Engineer: The target is a DUF6221 family protein from Streptomyces, possibly one domain of it: MTDDLVWFLIRRRLEDDLIAQQATPGPWSLHWDGQTLQIKHGQGGAVVAEVTYAIPTYEPEVHEARAECDTRNEEHIARHHPARVLAETEAMGQLLALHHFEPYEDDPDRGFCRECQRDRAAETYPCTTVRLLALPYADHSDYREEWRP

The starting minibinder is: DDDDEEEEEDEEVLERLAEMLEEIRRRAIELVEEFAKKGVNYKEAEIIIKEIRQIFERIMKELREIEERASERRR

This is the structural model for those sequences.
Amino acid sequence: MTDDLVWFLIRRRLEDDLIAQQATPGPWSLHWDGQTLQIKHGQGGAVVAEVTYAIPTYEPEVHEARAECDTRNEEHIARHHPARVLAETEAMGQLLALHHFEPYEDDPDRGFCRECQRDRAAETYPCTTVRLLALPYADHSDYREEWRP
Amino acid sequence: DDDDEEEEEDEEVLERLAEMLEEIRRRAIELVEEFAKKGVNYKEAEIIIKEIRQIFERIMKELREIEERASERRR
Repeated sequence: MTDDLVWFLIRRRLEDDLIAQQATPGPWSLHWDGQTLQIKHGQGGAVVAEVTYAIPTYEPEVHEARAECDTRNEEHIARHHPARVLAETEAMGQLLALHHFEPYEDDPDRGFCRECQRDRAAETYPCTTVRLLALPYADHSDYREEWRP
Repeated sequence: DDDDEEEEEDEEVLERLAEMLEEIRRRAIELVEEFAKKGVNYKEAEIIIKEIRQIFERIMKELREIEERASERRR
């Protein structure tokens, strides 16, 4: 179907939303308790996760590099908390609604994106914006390379 | 002793509710598959999908309230 990309995005958003809704709500933050680096809900809230530091080695330079990597990983995890994911998928949903499929009168199996008009020509669906929204999901087994912008 | 039994029952109820939510999640995905197969209009599908998300969110809020009460009993 000419709208297979839109349904692909709807499925991926629903999957992301339902997982994020079940997680401890964000924002998350990092907290060092003296022994472990913790990811916490809100300011001073419950511990969401504890990330185990790399086990010390007899090689201090290797141990230091591993601890720095673990801190960077934990910062990335805390930054991309569920509330941020839900905000991102909401923006994706609004862009998808704005760039909706409009069927051609003489060939309703094909369509255009009214929002993407340039020089009096509407862009044939799927428009570039919808194709770009799918890039984060390009590693999904149902992704089709013909959608790549 | 009674507190221990209530705590274990709360944990079992929460686990069961989590399993039910996973089932609801899976069925919601199946519903979207059916919408796509039948060629449902995007706007109509989005209205229903949005309602499902809101119901799911409401259930999750109630689940968290139960978890909170169970945690406070242990304190």

Analyst: Every structure here is computed, and every binding outcome is predicted rather than measured.

Engineer: Is a binder with phenylalanine in place of Tyr42 and asparagine in place of Arg64 an upgrade or a downgrade?

Analyst: A large predicted downgrade, with no reliable pose. On the binder's second helix, Tyr42 hydrogen-bonded to target Asp3, and Arg64 to the target backbone at Gln21 and Ala23. Either loss could matter.

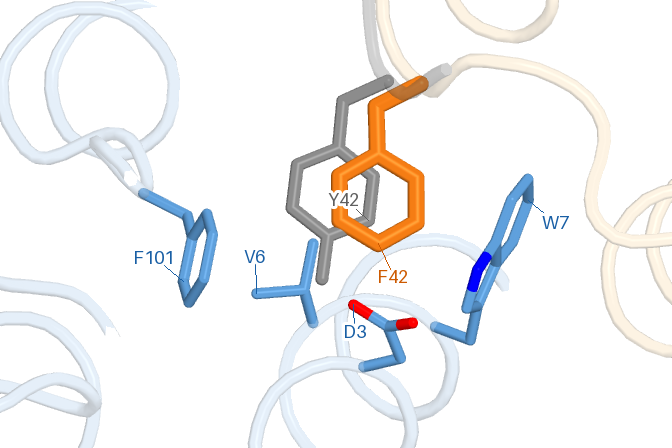
Phenylalanine in place of Tyr42 near target Asp3, Val6, Trp7 and Phe101, with the old side chain gray, the new orange and the target blue. These views use one predicted model apiece and draw its polar contacts as dashes; the discussion ignores those that don't recur across predictions.

Engineer: Do tyrosine in place of Glu22 and lysine in place of Glu46 favour binding?

Analyst: They strongly disfavour predicted binding, leaving the pose uncertain. Glu22 had no steady contact, but Glu46 formed a salt bridge with target Arg13, which lysine might repel.

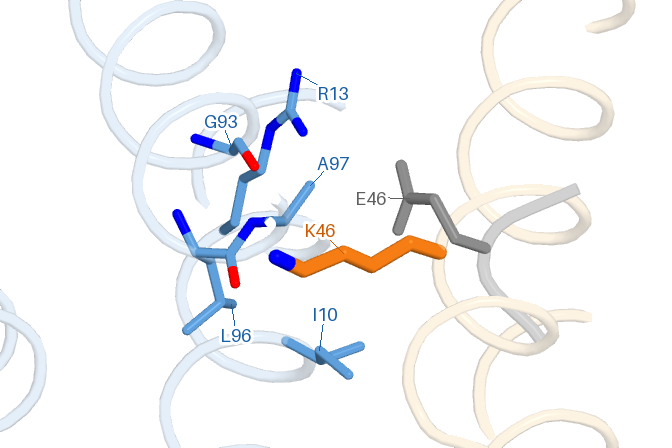
Lysine in place of Glu46, overlaid on the earlier pose, near target Ile10 and Arg13.

Engineer: Rate proline in place of Ala28 for affinity.

Analyst: Negative, most likely, with no dependable pose. Ala28 only grazed target Leu14, so proline probably harms by distorting the binder's first helix.

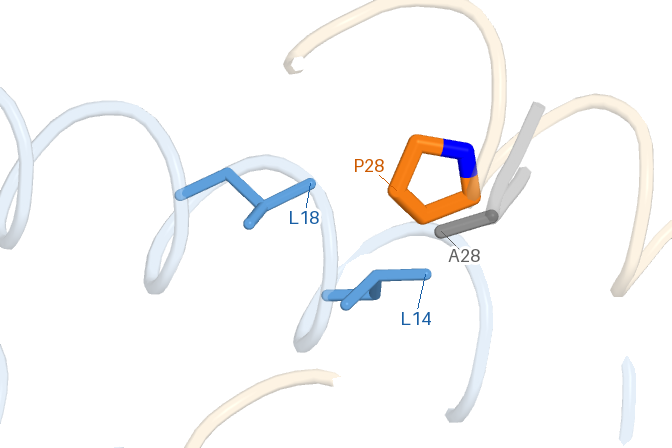
Proline in place of Ala28 near target Leu14 and Leu18.

Engineer: How do serine in place of Asp1 and phenylalanine in place of Ile29 affect recognition?

Analyst: Predicted recognition improves, making this the running best. Binder position 1 has no steady contact either way. Ile29 brushed target Leu14, whereas the larger ring packs against Leu14 and Glu15, the likelier explanation. Binder Tyr42 also moves from target Trp7 toward Leu96.

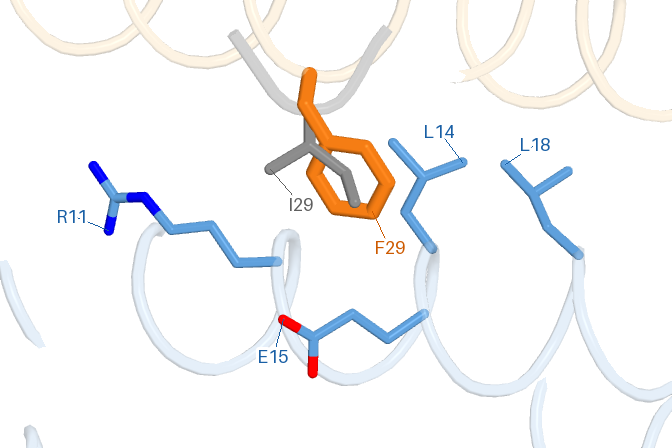
Phenylalanine in place of Ile29 near target Leu14 and Glu15.

Engineer: How would glutamate in place of Ala36, with phenylalanine in place of Tyr42, change engagement?

Analyst: Predicted engagement is about unchanged, so neither is kept. Glu36 gains a salt bridge to target Arg11, but binder Glu33 loses its own. Phe42 gives up a hydrogen bond to target Arg13 while still touching Val6, Ile10 and Leu96.

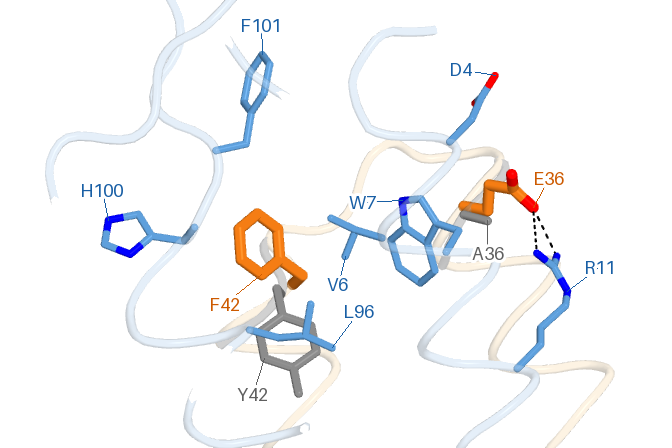
Phenylalanine in place of Tyr42 and glutamate in place of Ala36 near target Val6, Arg11 and Leu96.

Engineer: Do valine in place of Ala28 and arginine in place of Tyr42 render the binder less effective?

Analyst: Yes, far less effective in the predictions. Val28 packs against target Leu14. Arg42 pairs with target Asp3 but abandons Ile10, Leu96 and Ala97, suggesting that a salt bridge cannot replace that hydrophobic packing, though valine may share the blame.

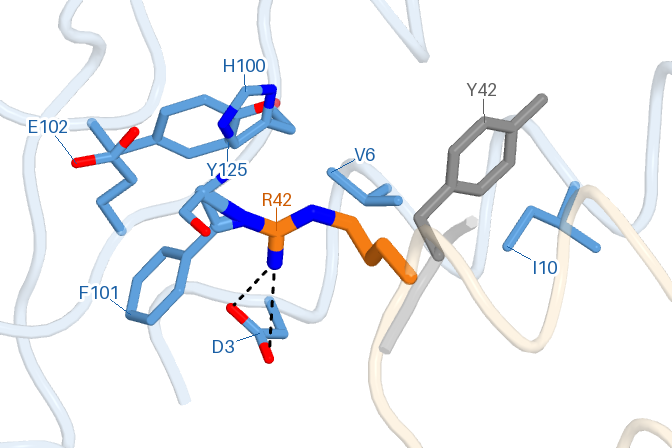
Arginine in place of Tyr42 near target Asp3, Val6 and Phe101.

Engineer: Is tyrosine in place of Ala36, with asparagine in place of Met60, an upgrade or a downgrade?

Analyst: A steep predicted downgrade, without a trustworthy pose. Ala36 lay against target Trp7, and Met60 against target Gln22. Tyrosine may crowd the first site, or asparagine may fall short of the second.

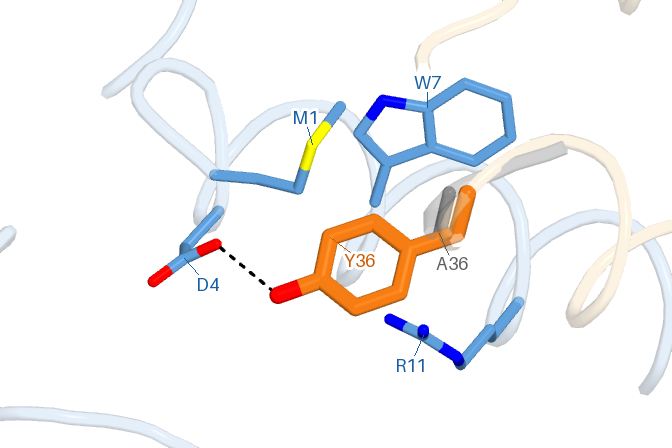
Tyrosine in place of Ala36 near target Trp7 and Arg11.

Engineer: Do phenylalanine in place of Tyr42 and valine in place of Phe56 favour binding?

Analyst: They favour it in the model, and become the running best. Phe42 keeps target Val6, Ile10, Leu96 and Ala97. Val56 retains target Gln21 but releases Gln22 and Leu18, which binder Phe29 now reaches. The helices may settle better, though neither swap is tested alone.

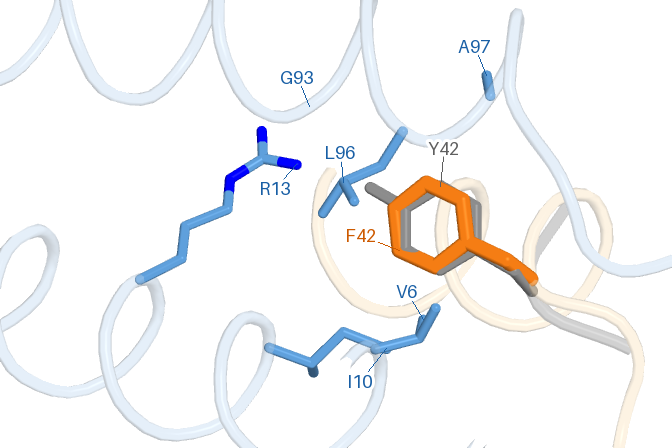
Phenylalanine in place of Tyr42 near target Val6, Ile10, Leu96 and Ala97.

Engineer: Rate phenylalanine in place of Lys43 for affinity.

Analyst: Positive, according to the prediction, so it joins the running best. Lysine touched target His100; the ring covers both His100 and Ala97, plausibly extending the hydrophobic patch beside binder Phe42.

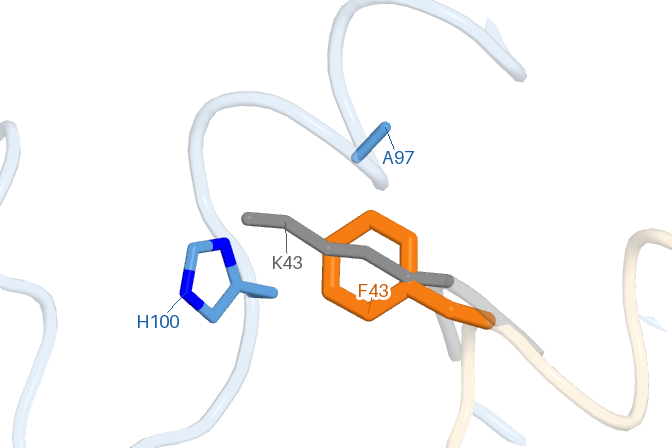
Phenylalanine in place of Lys43 near target Ala97 and His100.

Engineer: What do arginine in place of Leu63 and histidine in place of Arg64 do to recognition?

Analyst: Predicted recognition suffers. Arg63 only skims target Gln22, where leucine made no steady contact. His64 loses arginine's hold on the target loop at Ala23 and Pro25, the more apparent cost.

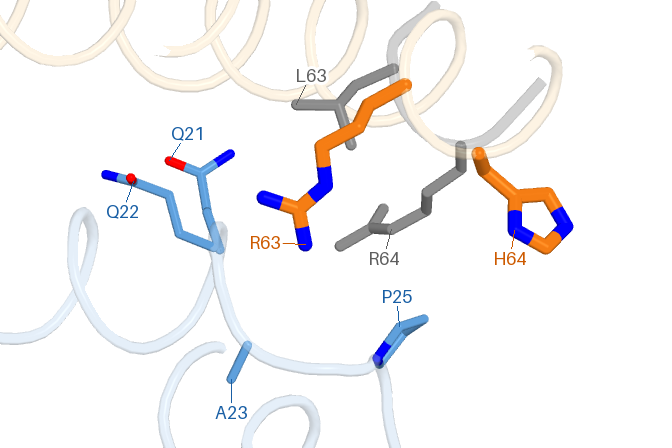
Histidine in place of Arg64 and arginine in place of Leu63 near target Gln21, Gln22, Ala23 and Pro25.

Engineer: How would glutamate in place of Ala36 alone change engagement?

Analyst: Modelled engagement stays about level, and the running best stands. Glu36 still touches target Trp7 and takes Arg11 from binder Glu33, while sitting near the like-charged target Asp4. It apparently just trades one salt bridge for another.

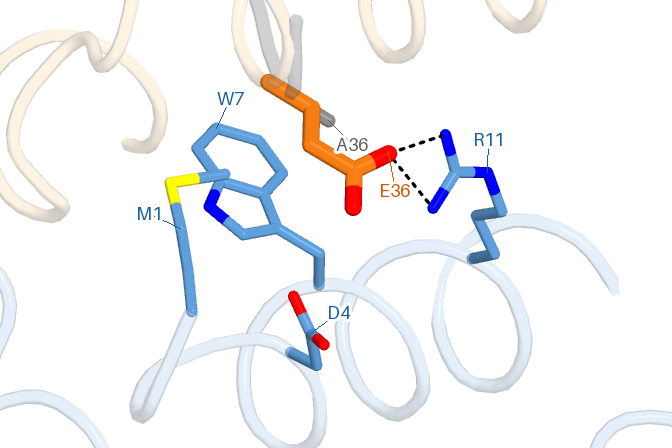
Glutamate in place of Ala36 near target Asp4, Trp7 and Arg11.

Engineer: Does isoleucine in place of Leu31 render the binder less effective?

Analyst: Yes, less effective, as computed. Neither residue steadily touches the target, so direct contacts don't explain it. Isoleucine suits helices less well and may shift the binder, whose Phe42 loses target Val6.

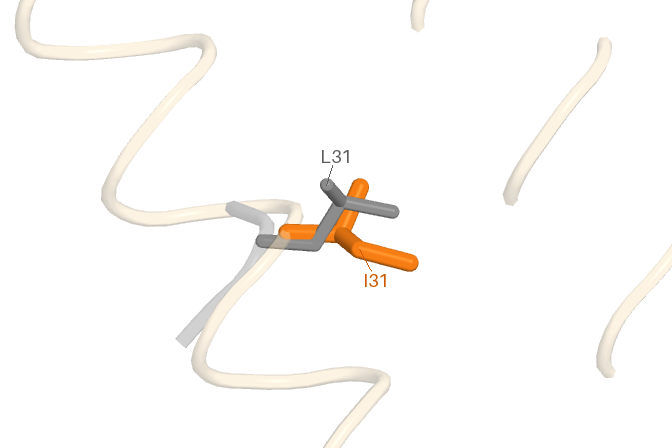
Isoleucine in place of Leu31, with no target residue close enough to draw.

Engineer: Is methionine in place of Phe42, with alanine in place of Val56, an upgrade or a downgrade?

Analyst: A large predicted downgrade. Met42 keeps target Val6 and Leu96 but loses Ile10 and Ala97, while Ala56 scarcely reaches target Gln21. Packing thins at both sites, and either could be responsible.

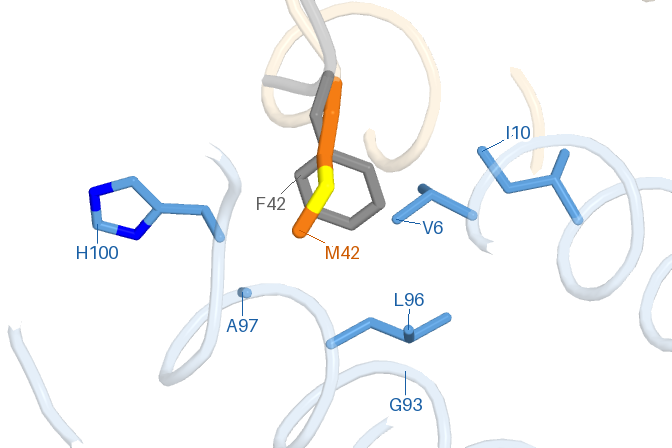
Methionine in place of Phe42 near target Val6, Ile10, Leu96 and Ala97.

Engineer: Do tyrosine in place of Phe29 and valine in place of Glu46 favour binding?

Analyst: They heavily disfavour predicted binding, and no convincing pose emerges. Tyrosine adds a hydroxyl to a ring that lay against target Leu14, Glu15 and Leu18. Valine cannot form the salt bridge to target Arg13. Their effects cannot be separated.

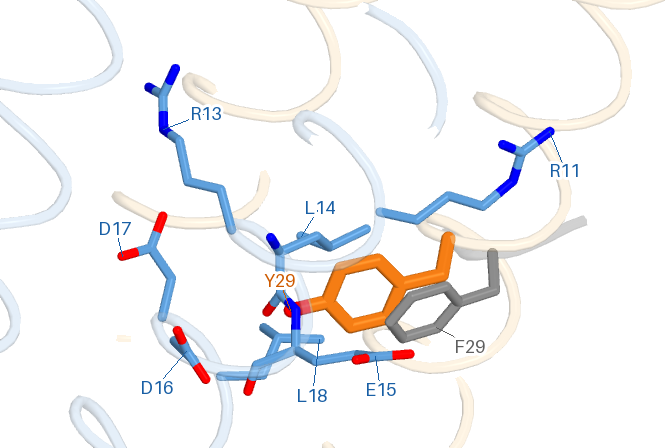
Tyrosine in place of Phe29, overlaid on the earlier pose, near target Leu14, Glu15 and Leu18.

Engineer: Rate methionine in place of both Ala28 and Val32 for affinity.

Analyst: Strongly negative, most likely. Met28 gains packing with target Leu14, but Met32 loses valine's fit against target Trp7 and Ile10. The pose shifts and binder Phe29 leaves Leu14, suggesting too much bulk.

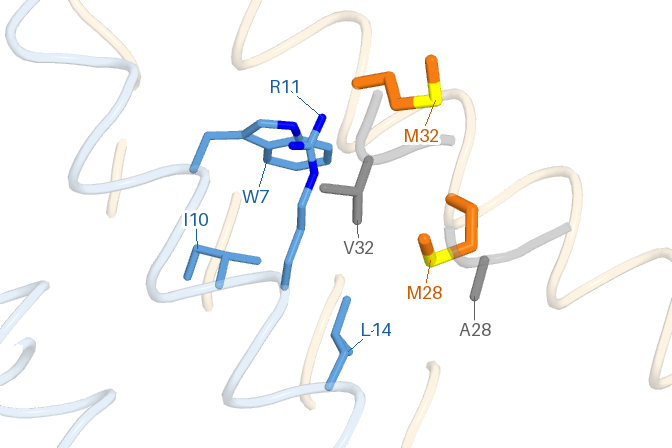
Methionine in place of Val32 and Ala28 near target Trp7, Ile10 and Leu14.

Engineer: How does histidine in place of Arg64 alone affect recognition?

Analyst: Predicted recognition suffers. Histidine touches target Pro25 but loses the backbone hydrogen bonds at Gln21 and Ala23, which probably require arginine's reach.

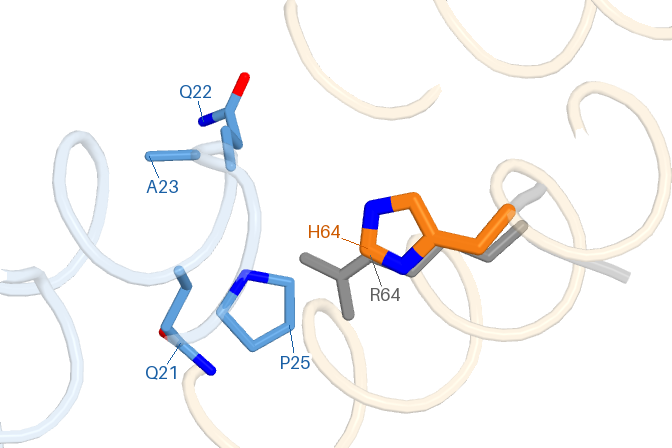
Histidine in place of Arg64 near target Gln21, Ala23 and Pro25.

Engineer: Which design is best overall?

Analyst: The one carrying Ser1, Phe29, Phe42, Phe43 and Val56, predicted to bind far better than the start: SDDDEEEEEDEEVLERLAEMLEEIRRRAFELVEEFAKKGVNFFEAEIIIKEIRQIVERIMKELREIEERASERRR

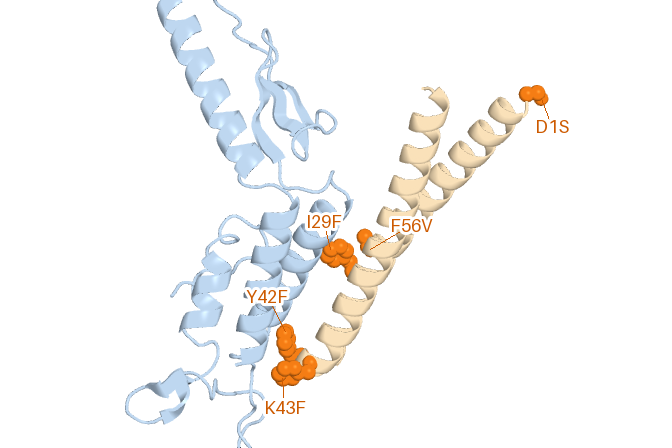
The final complex, with the target pale blue, the binder pale orange and changed side chains as orange spheres.

Engineer: What does this target want from a binder?

Analyst: The predictions favour hydrophobic packing along its helices: binder Phe29 against target Leu14 and Leu18, compact Val32 and Ala36 against Trp7, Phe42 against Val6, Ile10, Leu96 and Ala97, and Phe43 against Ala97 and His100. Binder Val56 and Met60 cover target Gln21 and Gln22.

They also favour keeping the polar anchors: binder Glu33 with target Arg11, Glu46 with Arg13, Arg53 with Asp17 and Glu90, and Arg64 with the backbone at Gln21 and Ala23.

In the binder, avoid proline at 28, isoleucine at 31 and histidine at 64. Evidence from paired swaps also cautions, less firmly, against extra bulk at 28 and 32, tyrosine at 36, losing the ring at 42 and removing the acid at 46.